A nanobody against a DjlA N-terminal domain protein

The surface our binder covers is mostly helical: a stretch of alanines and leucines, bordered by acidic side chains, a histidine and arginines. It belongs to a co-chaperone DjlA N-terminal domain-containing protein from Alphaproteobacteria. Every structure and effect on binding here comes from computation, not experiment.

Here is the target: MATHHDSLIAIMVLVSAADNDIADQELKKMADVVRSWPVFNTFDIETLPETARRIATALEGEDGLEVLFGDMQSALSSQLCETGYALACEMAAADGVLTDEEMQVLELVRHRLNIDRLIAAGIERGARARYAVA

And here is the starting nanobody: EVQLVESGGGLVQAGGSLRLSCAASGSIRNVIKVGWYRQAPGKQRVVVASILDLTLLEYSNSVKGRFTISRDNAKNTVYLQMNSLKPEDTAVYYCWLFKLYSGRYWGQGTQVTVSS

Structure prediction before any mutation:
């Protein structure tokens, strides 16, 4: 079972869910990331909508956050936790506007994945630099 | 949908203490953040204290060391113990929580008045 892919997708779902339900434009953003990031090279992108919706439904459950993060912590190495945080920042930065809700979800992800504050700051800055316009 | 009801506000002398309670109509285990904001007359709501996830406590500098936030998940209740109260703590105190997919919920507020 390719649980590291599911965990990384779950991080993106979590950021998308900060605003509301997973909309088509949120799925499009996820698909763009999945197509371009090497960590997804072996992932079947045709299963992305099903995978994302399954995860979103699980988050609505009584202990959805606890179960989700427990699964992530068991599936992700420390290096992939940093990759996961980078994905979260990418999803939040893509619109150019960071909502208060998105900031709180990023804080939760950083805490649960035990990302060192200095490392997290570097990742956040990198995402901001990617979307700068001249 | 979650409803929040605050209680425990009132009039107290400077140096005194109050304990605010915020009862939620549903489980607070699966929320991103819970906390307390306050709004003094003519000012915007500002954060007082919050709990991120289950255990990460944050306090504004003006209340650190005097106020303590806590939660009781079995009773779906959030508390704010306020000690060493000052006249500048006078405000309406609002309980709030952030729940994924649902957004932010606010209580009706409870008045705290600190006399000198």
């Amino acid at each position: 079972m390719a649980t590291h892919h599911d965990s990384l997708i779950a991080i993106m779902v979590l950021v998308s869910a900060a605003d509301n339900d997973i909309a088509d434009q949120e799925l499009k953003k996820m698909a763009d990331v999945v197509r371009s990031w090497p960590v997804f090279n072996t992932f079947d992108i045709e299963t992305l909508p099903e995978t994302a919706r399954r995860i979103a439904t699980a988050l609505e459950g009584e202990d959805g956050l606890e179960v989700l993060f427990g699964d992530m912590q068991s599936a992700l190495s420390s290096q992939l936790c940093e990759t996961g945080y980078a994905l979260a920042c990418e999803m939040a930065a893509a619109d150019g506007v960071l909502t208060d809700e998105e900031m709180q979800v990023l804080e939760l992800v950083r805490h649960r994945l035990n990302i060192d504050r200095l490392i997290a700051a570097g990742i956040e800055r990198g995402a901001r630099a990617r979307y700068a316009v001249a | 949908e979650v409803q929040l009801v605050e209680s425990g506000g009132g009039l107290v002398q400077a140096g005194g203490s109050l304990r605010l309670s915020c009862a939620a109509s549903g489980s607070i285990r699966n929320v991103i953040k819970v906390g307390w904001y306050r709004q003094a007359p003519g000012k915007q709501r500002v954060v007082v204290a919050s709990i991120l996830d289950l255990t990460l406590l944050e306090y504004s500098n003006s209340v650190k060391g005097r106020f303590t936030i806590s939660r009781d998940n079995a009773k779906n209740t959030v508390y704010l113990q306020m000690n060493s109260l000052k006249p500048e703590d006078t405000a309406v105190y609002y309980c709030w929580l952030f729940k994924l997919y649902s957004g932010r919920y606010w209580g009706q507020g409870t008045q705290v008045t600190v006399s000198s």

Numbering runs sequentially along each chain, not by an antibody scheme. Each trial changes the working design, the best binder so far. The residues being changed are always the binder's, and those they touch are the target's.

1. We begin with I32W+K33E+L56Y+Y101V. In CDR1, I32 rests on target L65, Q104 and L108, while K33 forms a salt bridge with E107. L56 in CDR2 touches H111, and Y101 in CDR3 covers A17, A56, L59 and E60. Incorporating these changes is predicted to reduce affinity sharply. No reliable pose emerges, so we cannot assign blame, though E33 may repel target E107.

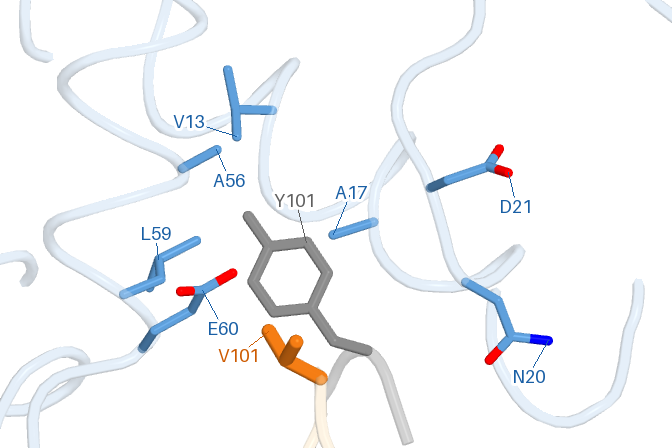
Y101V near target A17, A56, L59 and E60, with the old side chain gray, the new one orange and target residues blue. In every panel, a dashed line is a polar contact in that particular model; only those that persist from model to model count as bonds in the text.

2. Y101L replaces that same tyrosine, which also hydrogen-bonds to the backbone of target A56. As a result, predicted affinity increases, and we keep the change. Leucine gives up A56 but retains A17, L59 and E60, and its backbone bonds to that of A17. A smaller side chain probably lets the loop settle more snugly.

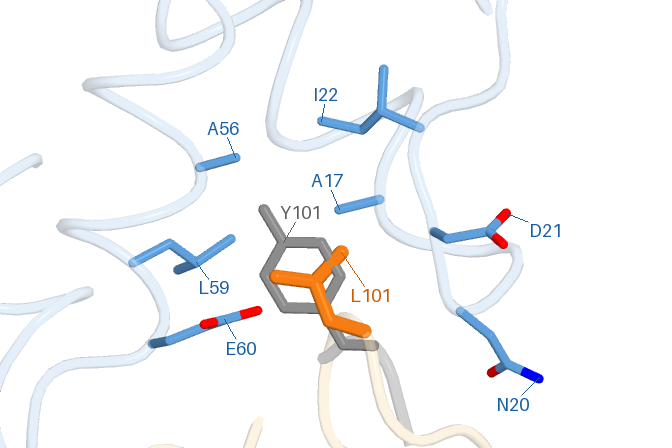
Y101L beside target A17, A56, L59 and E60.

3. L52I+L101I alters two leucines, one against target E107, the other against A17, L59 and E60. The variant is predicted to perform worse than the working design. I52 still touches E107, whereas I101 loses L59 and the backbone bond to A17. Branching near the backbone may fit poorly at 101, though neither change is tested alone.

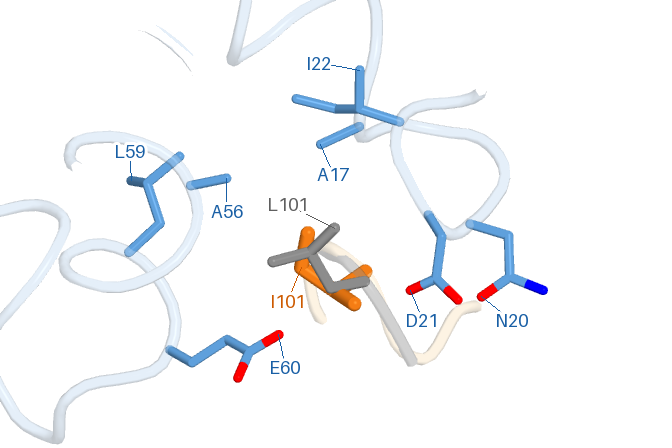
L101I beside target A17, L59 and E60.

4. Now take R29V+K33T+L54G+F98Y. R29 pairs with target D63, K33 lies against Q104, L54 grazes E66, and F98 contacts A18, E101, Q104 and V105. Of the two designs, the better predicted binder is the variant, so all four changes carry forward. T33 hydrogen-bonds to Q104 and Y98 to the backbone of A18, while V29 and G54 make little or no contact. The new hydroxyls plausibly outweigh the lost salt bridge.

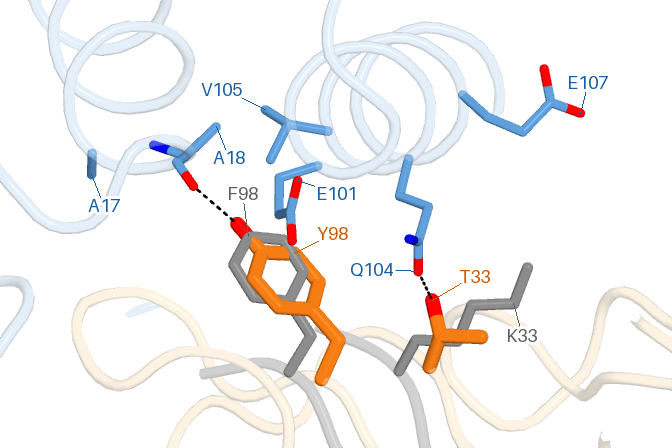
F98Y and K33T with target A18, E101, Q104 and V105.

5. In L56T+L100Y, the first leucine touches target E107 and H111, and the second A17 and L59. Provided these changes are present, the binder's modelled hold loosens greatly. T56 hydrogen-bonds to H111, and Y100 reaches among L14, L59, L65 and V105, bonding to the L14 backbone. But binder N30 loses its bond to L59 and binder L52 loses packing, so the ring may be forcing other loops out of place.

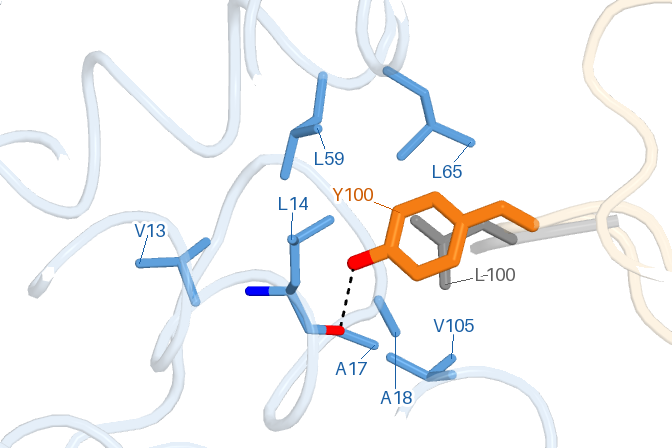
L100Y among target L14, L59, L65 and V105.

6. L56D+R104K changes the leucine on target E107 and H111, and a CDR3 arginine that bridges to target D100 and E101. Incorporating the pair is expected to reduce affinity. D56 gains salt bridges with R110 and R117 but sits near the acidic E107, and K104 keeps only D100. Repulsion and lost packing may cost more than the new bridges return.

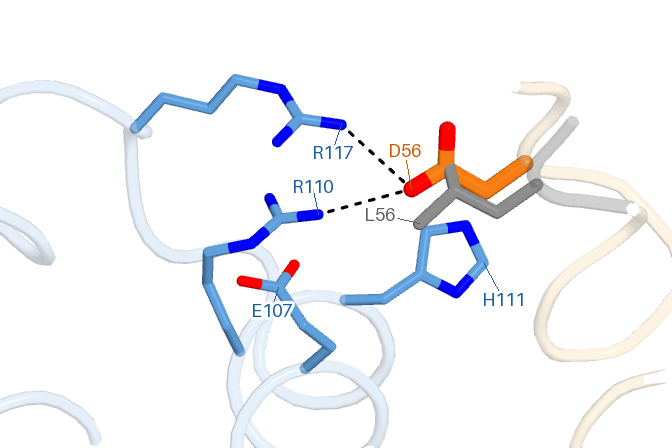
L56D near target E107, R110, H111 and R117.

7. Consider I32V+D53Y+L56V+R104K. I32 touches target L108; D53 lies against L108 and H111 and pairs with R112; L56 and R104 sit as before. As a result of these changes, computed affinity decreases steeply. V32 moves to Q104, V56 keeps only H111, and K104 only E101. Y53 hydrogen-bonds to E66 but forfeits the R112 salt bridge, which may be part of the cost.

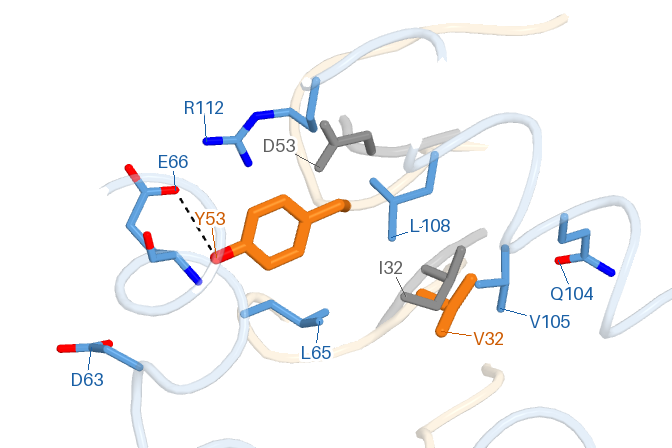
D53Y and I32V with target E66, Q104, L108 and R112.

8. L100R replaces the leucine resting on target A17 and L59. Against the target, this variant is predicted to perform far worse than the working design. It cannot be placed with confidence, but the likely trouble is a long, charged side chain on a nonpolar patch.

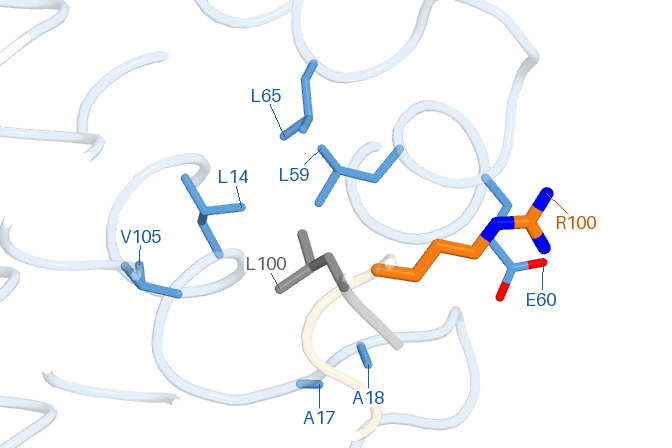
L100R near target L14, A17, L59 and L65.

9. Next is L52I+Y98S+L100G+R104G. L52 contacts target Q104, E107 and L108, while the three CDR3 residues together reach A17, A18, L59, D100, E101 and Q104. Of the two, the working design is by far the better predicted binder. I52 keeps its partners, but S98, G100 and G104 make no lasting contact, and the pose shifts. Trimming CDR3 probably removes an anchor.

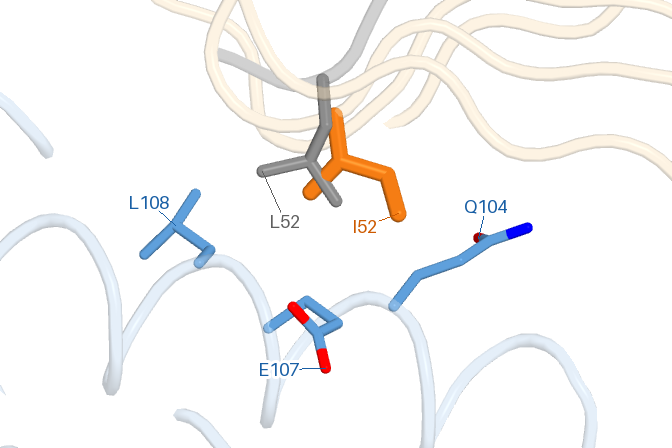
L52I beside target Q104, E107 and L108.

10. We turn to N30T+L56V+E58Q+L101F. N30 bonds to the backbone of target L59 and touches L65, L56 meets E107 and H111, E58 sits near the like-charged E107, and L101 rests on A17 and L59. With these changes present, the predicted hold loosens greatly. There is no trustworthy pose to explain why; any relief from neutralizing binder E58 is evidently not enough.

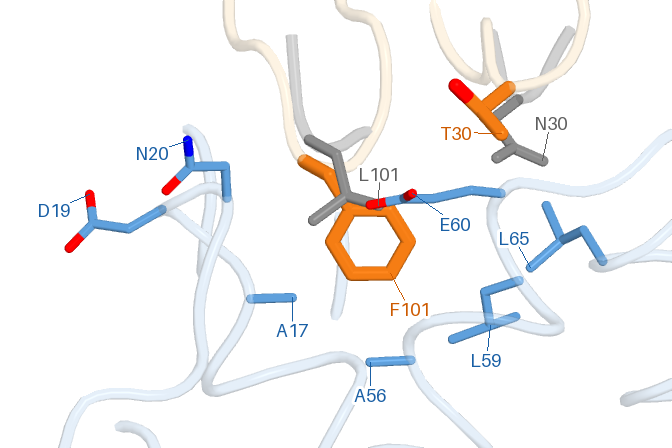
L101F and N30T with target A17, L59, E60 and L65.

11. N30P+I32E+L56V+Y98S alters residues whose target partners include L59, L108, H111 and A18, respectively. Incorporating the set is predicted to reduce affinity severely. The binder's placement is uncertain, so we have only chemistry to go on: proline cannot donate a hydrogen bond, and glutamate is a poor partner for target L108.

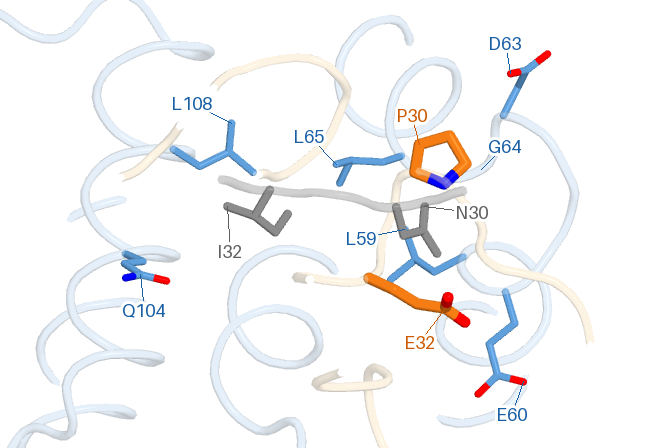
N30P and I32E near target L59, L65, Q104 and L108.

12. In T55H+Y98T, the old threonine hydrogen-bonds to target H111, and the tyrosine bonds to A18 while lying against E101 and Q104. As a result of the pair, predicted affinity decreases. H55 finds no stable partner, and T98 touches E101 and bonds to Q104 but no longer reaches A18. Either lost bond could contribute.

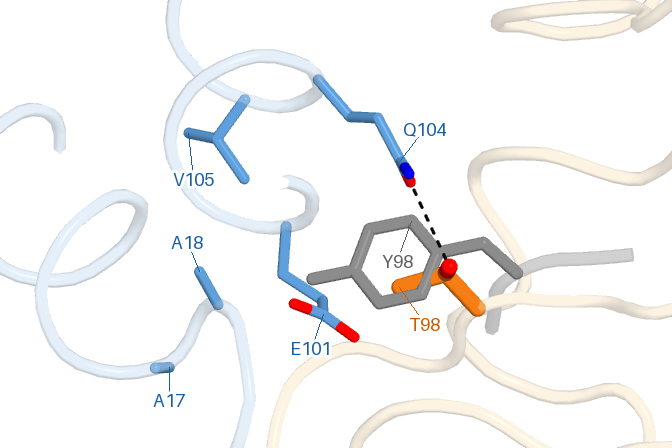
Y98T with target A18, E101 and Q104.

13. N30R+I32G+T33K+L101I changes the CDR1 residues facing target L59, L65, L108 and Q104, plus the leucine on A17 and L59. The variant is predicted to perform far worse than the working design. No dependable pose results, so the cause stays open, though disturbing so much of CDR1 is a plausible one.

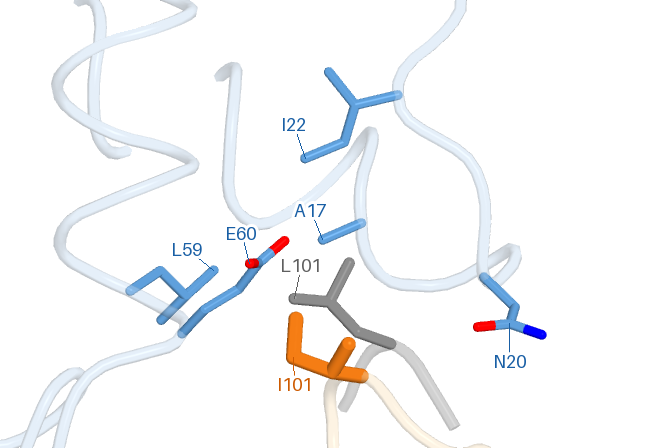
L101I, with the variant laid onto the earlier design's pose, near target A17, L59 and E60.

14. I32T+D53E changes two residues touching target L108, with D53 also paired to R112 and close to E66. Of the two designs, the working design is expected to bind much better. The variant's pose is unresolved. Threonine offers less nonpolar surface, and the longer glutamate may misplace the charge, but we cannot separate these effects.

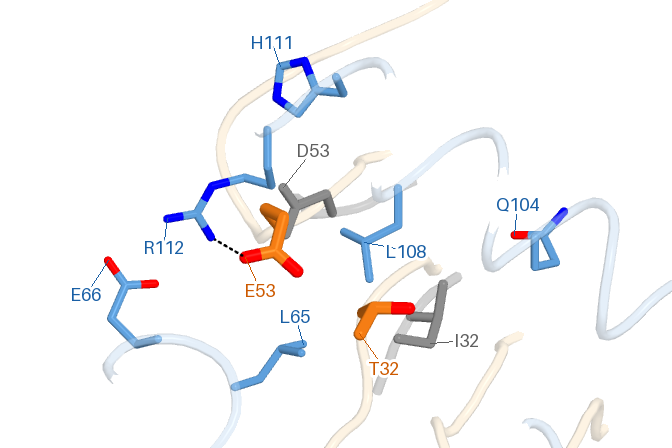
D53E and I32T with target E66, L108, H111 and R112.

15. L101Y restores the original tyrosine where leucine touches target A17 and L59. Provided it is present, the predicted hold loosens markedly. Tyrosine keeps both partners, yet binder Y98 loses its bond to A18 and binder L56 its contact with E107. The larger ring seems to disturb the fit elsewhere, in keeping with trial 2.

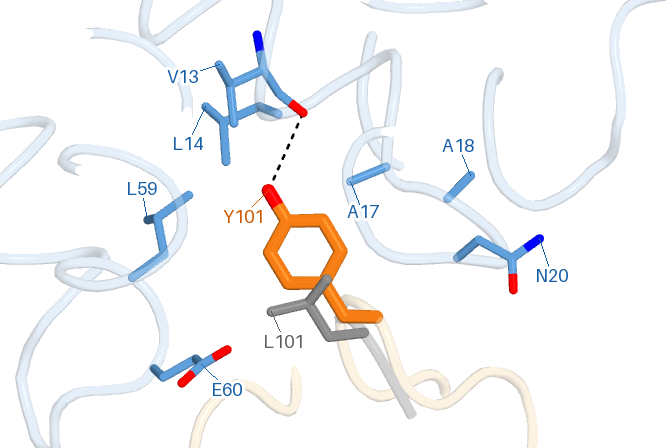
L101Y beside target A17, A18, L59 and E60.

16. N30Y+L52Q replaces the asparagine bonded to the backbone of target L59 and the leucine on Q104, E107 and L108. Incorporating both is expected to reduce affinity substantially. With no credible pose, we can only suspect that tyrosine is too bulky or glutamine too polar.

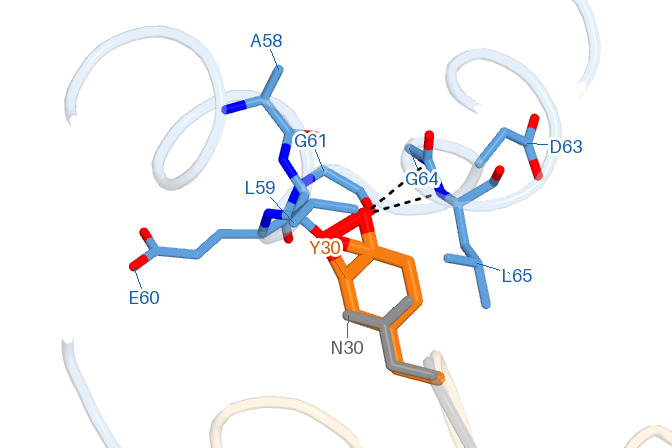
N30Y near target L59, G61 and L65.

17. In I28L+R104N, I28 has no lasting target contact, while R104 forms salt bridges with target D100 and E101. As a result of these changes, predicted affinity increases, and both are kept. L28 also stays off the target, and N104 hydrogen-bonds to E101. The contacts do not explain the gain; asparagine may be cheaper to immobilize, or L28 may help shape CDR1.

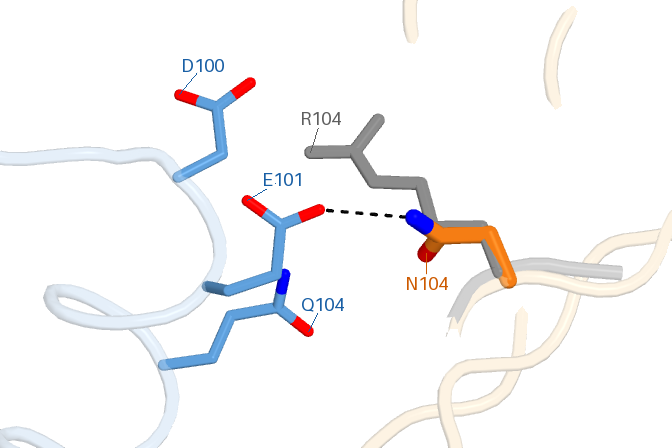
R104N with target D100, E101 and Q104.

18. Y98F removes the hydroxyl from the tyrosine that bonds to the backbone of target A18. This variant is predicted to perform worse than the working design. The ring still lies against E101 and Q104, but the bond is gone, which suggests that the hydroxyl itself contributes.

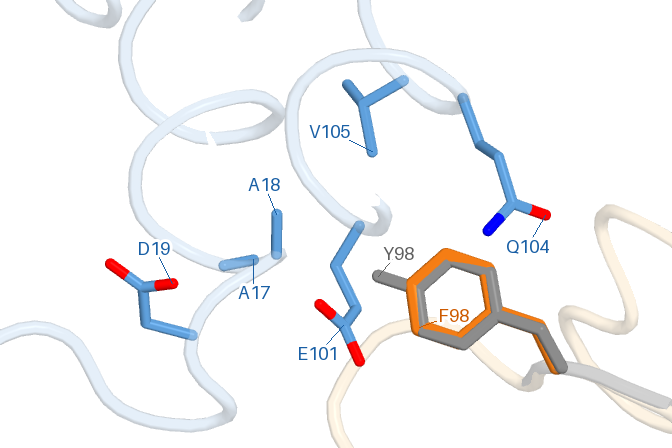
Y98F beside target A18, E101 and Q104.

The best design is therefore that of trial 17, carrying I28L+R29V+K33T+L54G+F98Y+Y101L+R104N. It is predicted to bind far better than the start, with a confidently modelled interface.

Here is its sequence: EVQLVESGGGLVQAGGSLRLSCAASGSLVNVITVGWYRQAPGKQRVVVASILDGTLLEYSNSVKGRFTISRDNAKNTVYLQMNSLKPEDTAVYYCWLYKLLSGNYWGQGTQVTVSS

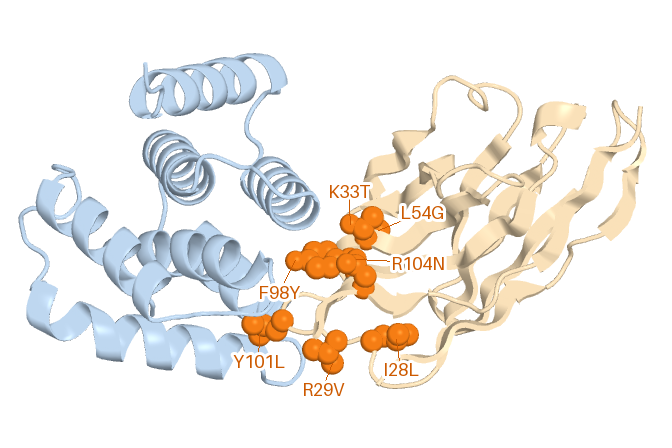
The final complex, with the target pale blue, the binder pale orange and side chains that differ from the start as orange spheres.

So what does this target want? In CDR3, the predictions favor leucines at 100 and 101 against target A17 and L59, and a tyrosine at 98 whose hydroxyl can reach the A18 backbone. These preferences have the firmest support, because single changes test them.

The rest comes from combined changes and is less certain. In CDR1, the predictions favor asparagine at 30 to bond with the target backbone, a nonpolar isoleucine at 32 against L108, and threonine at 33 to bond with Q104. In CDR2, they favor leucines at 52 and 56, threonine at 55 for target H111, and a short acid at 53 for R112. At binder position 104, a neutral hydrogen-bonding side chain appears sufficient.

They disfavor arginine at 100, tyrosine at 101, and stripping CDR3 down to small side chains. Nor is a new salt bridge or hydrogen bond enough in itself: several variants gain one, lose established contacts, and are predicted to bind less well.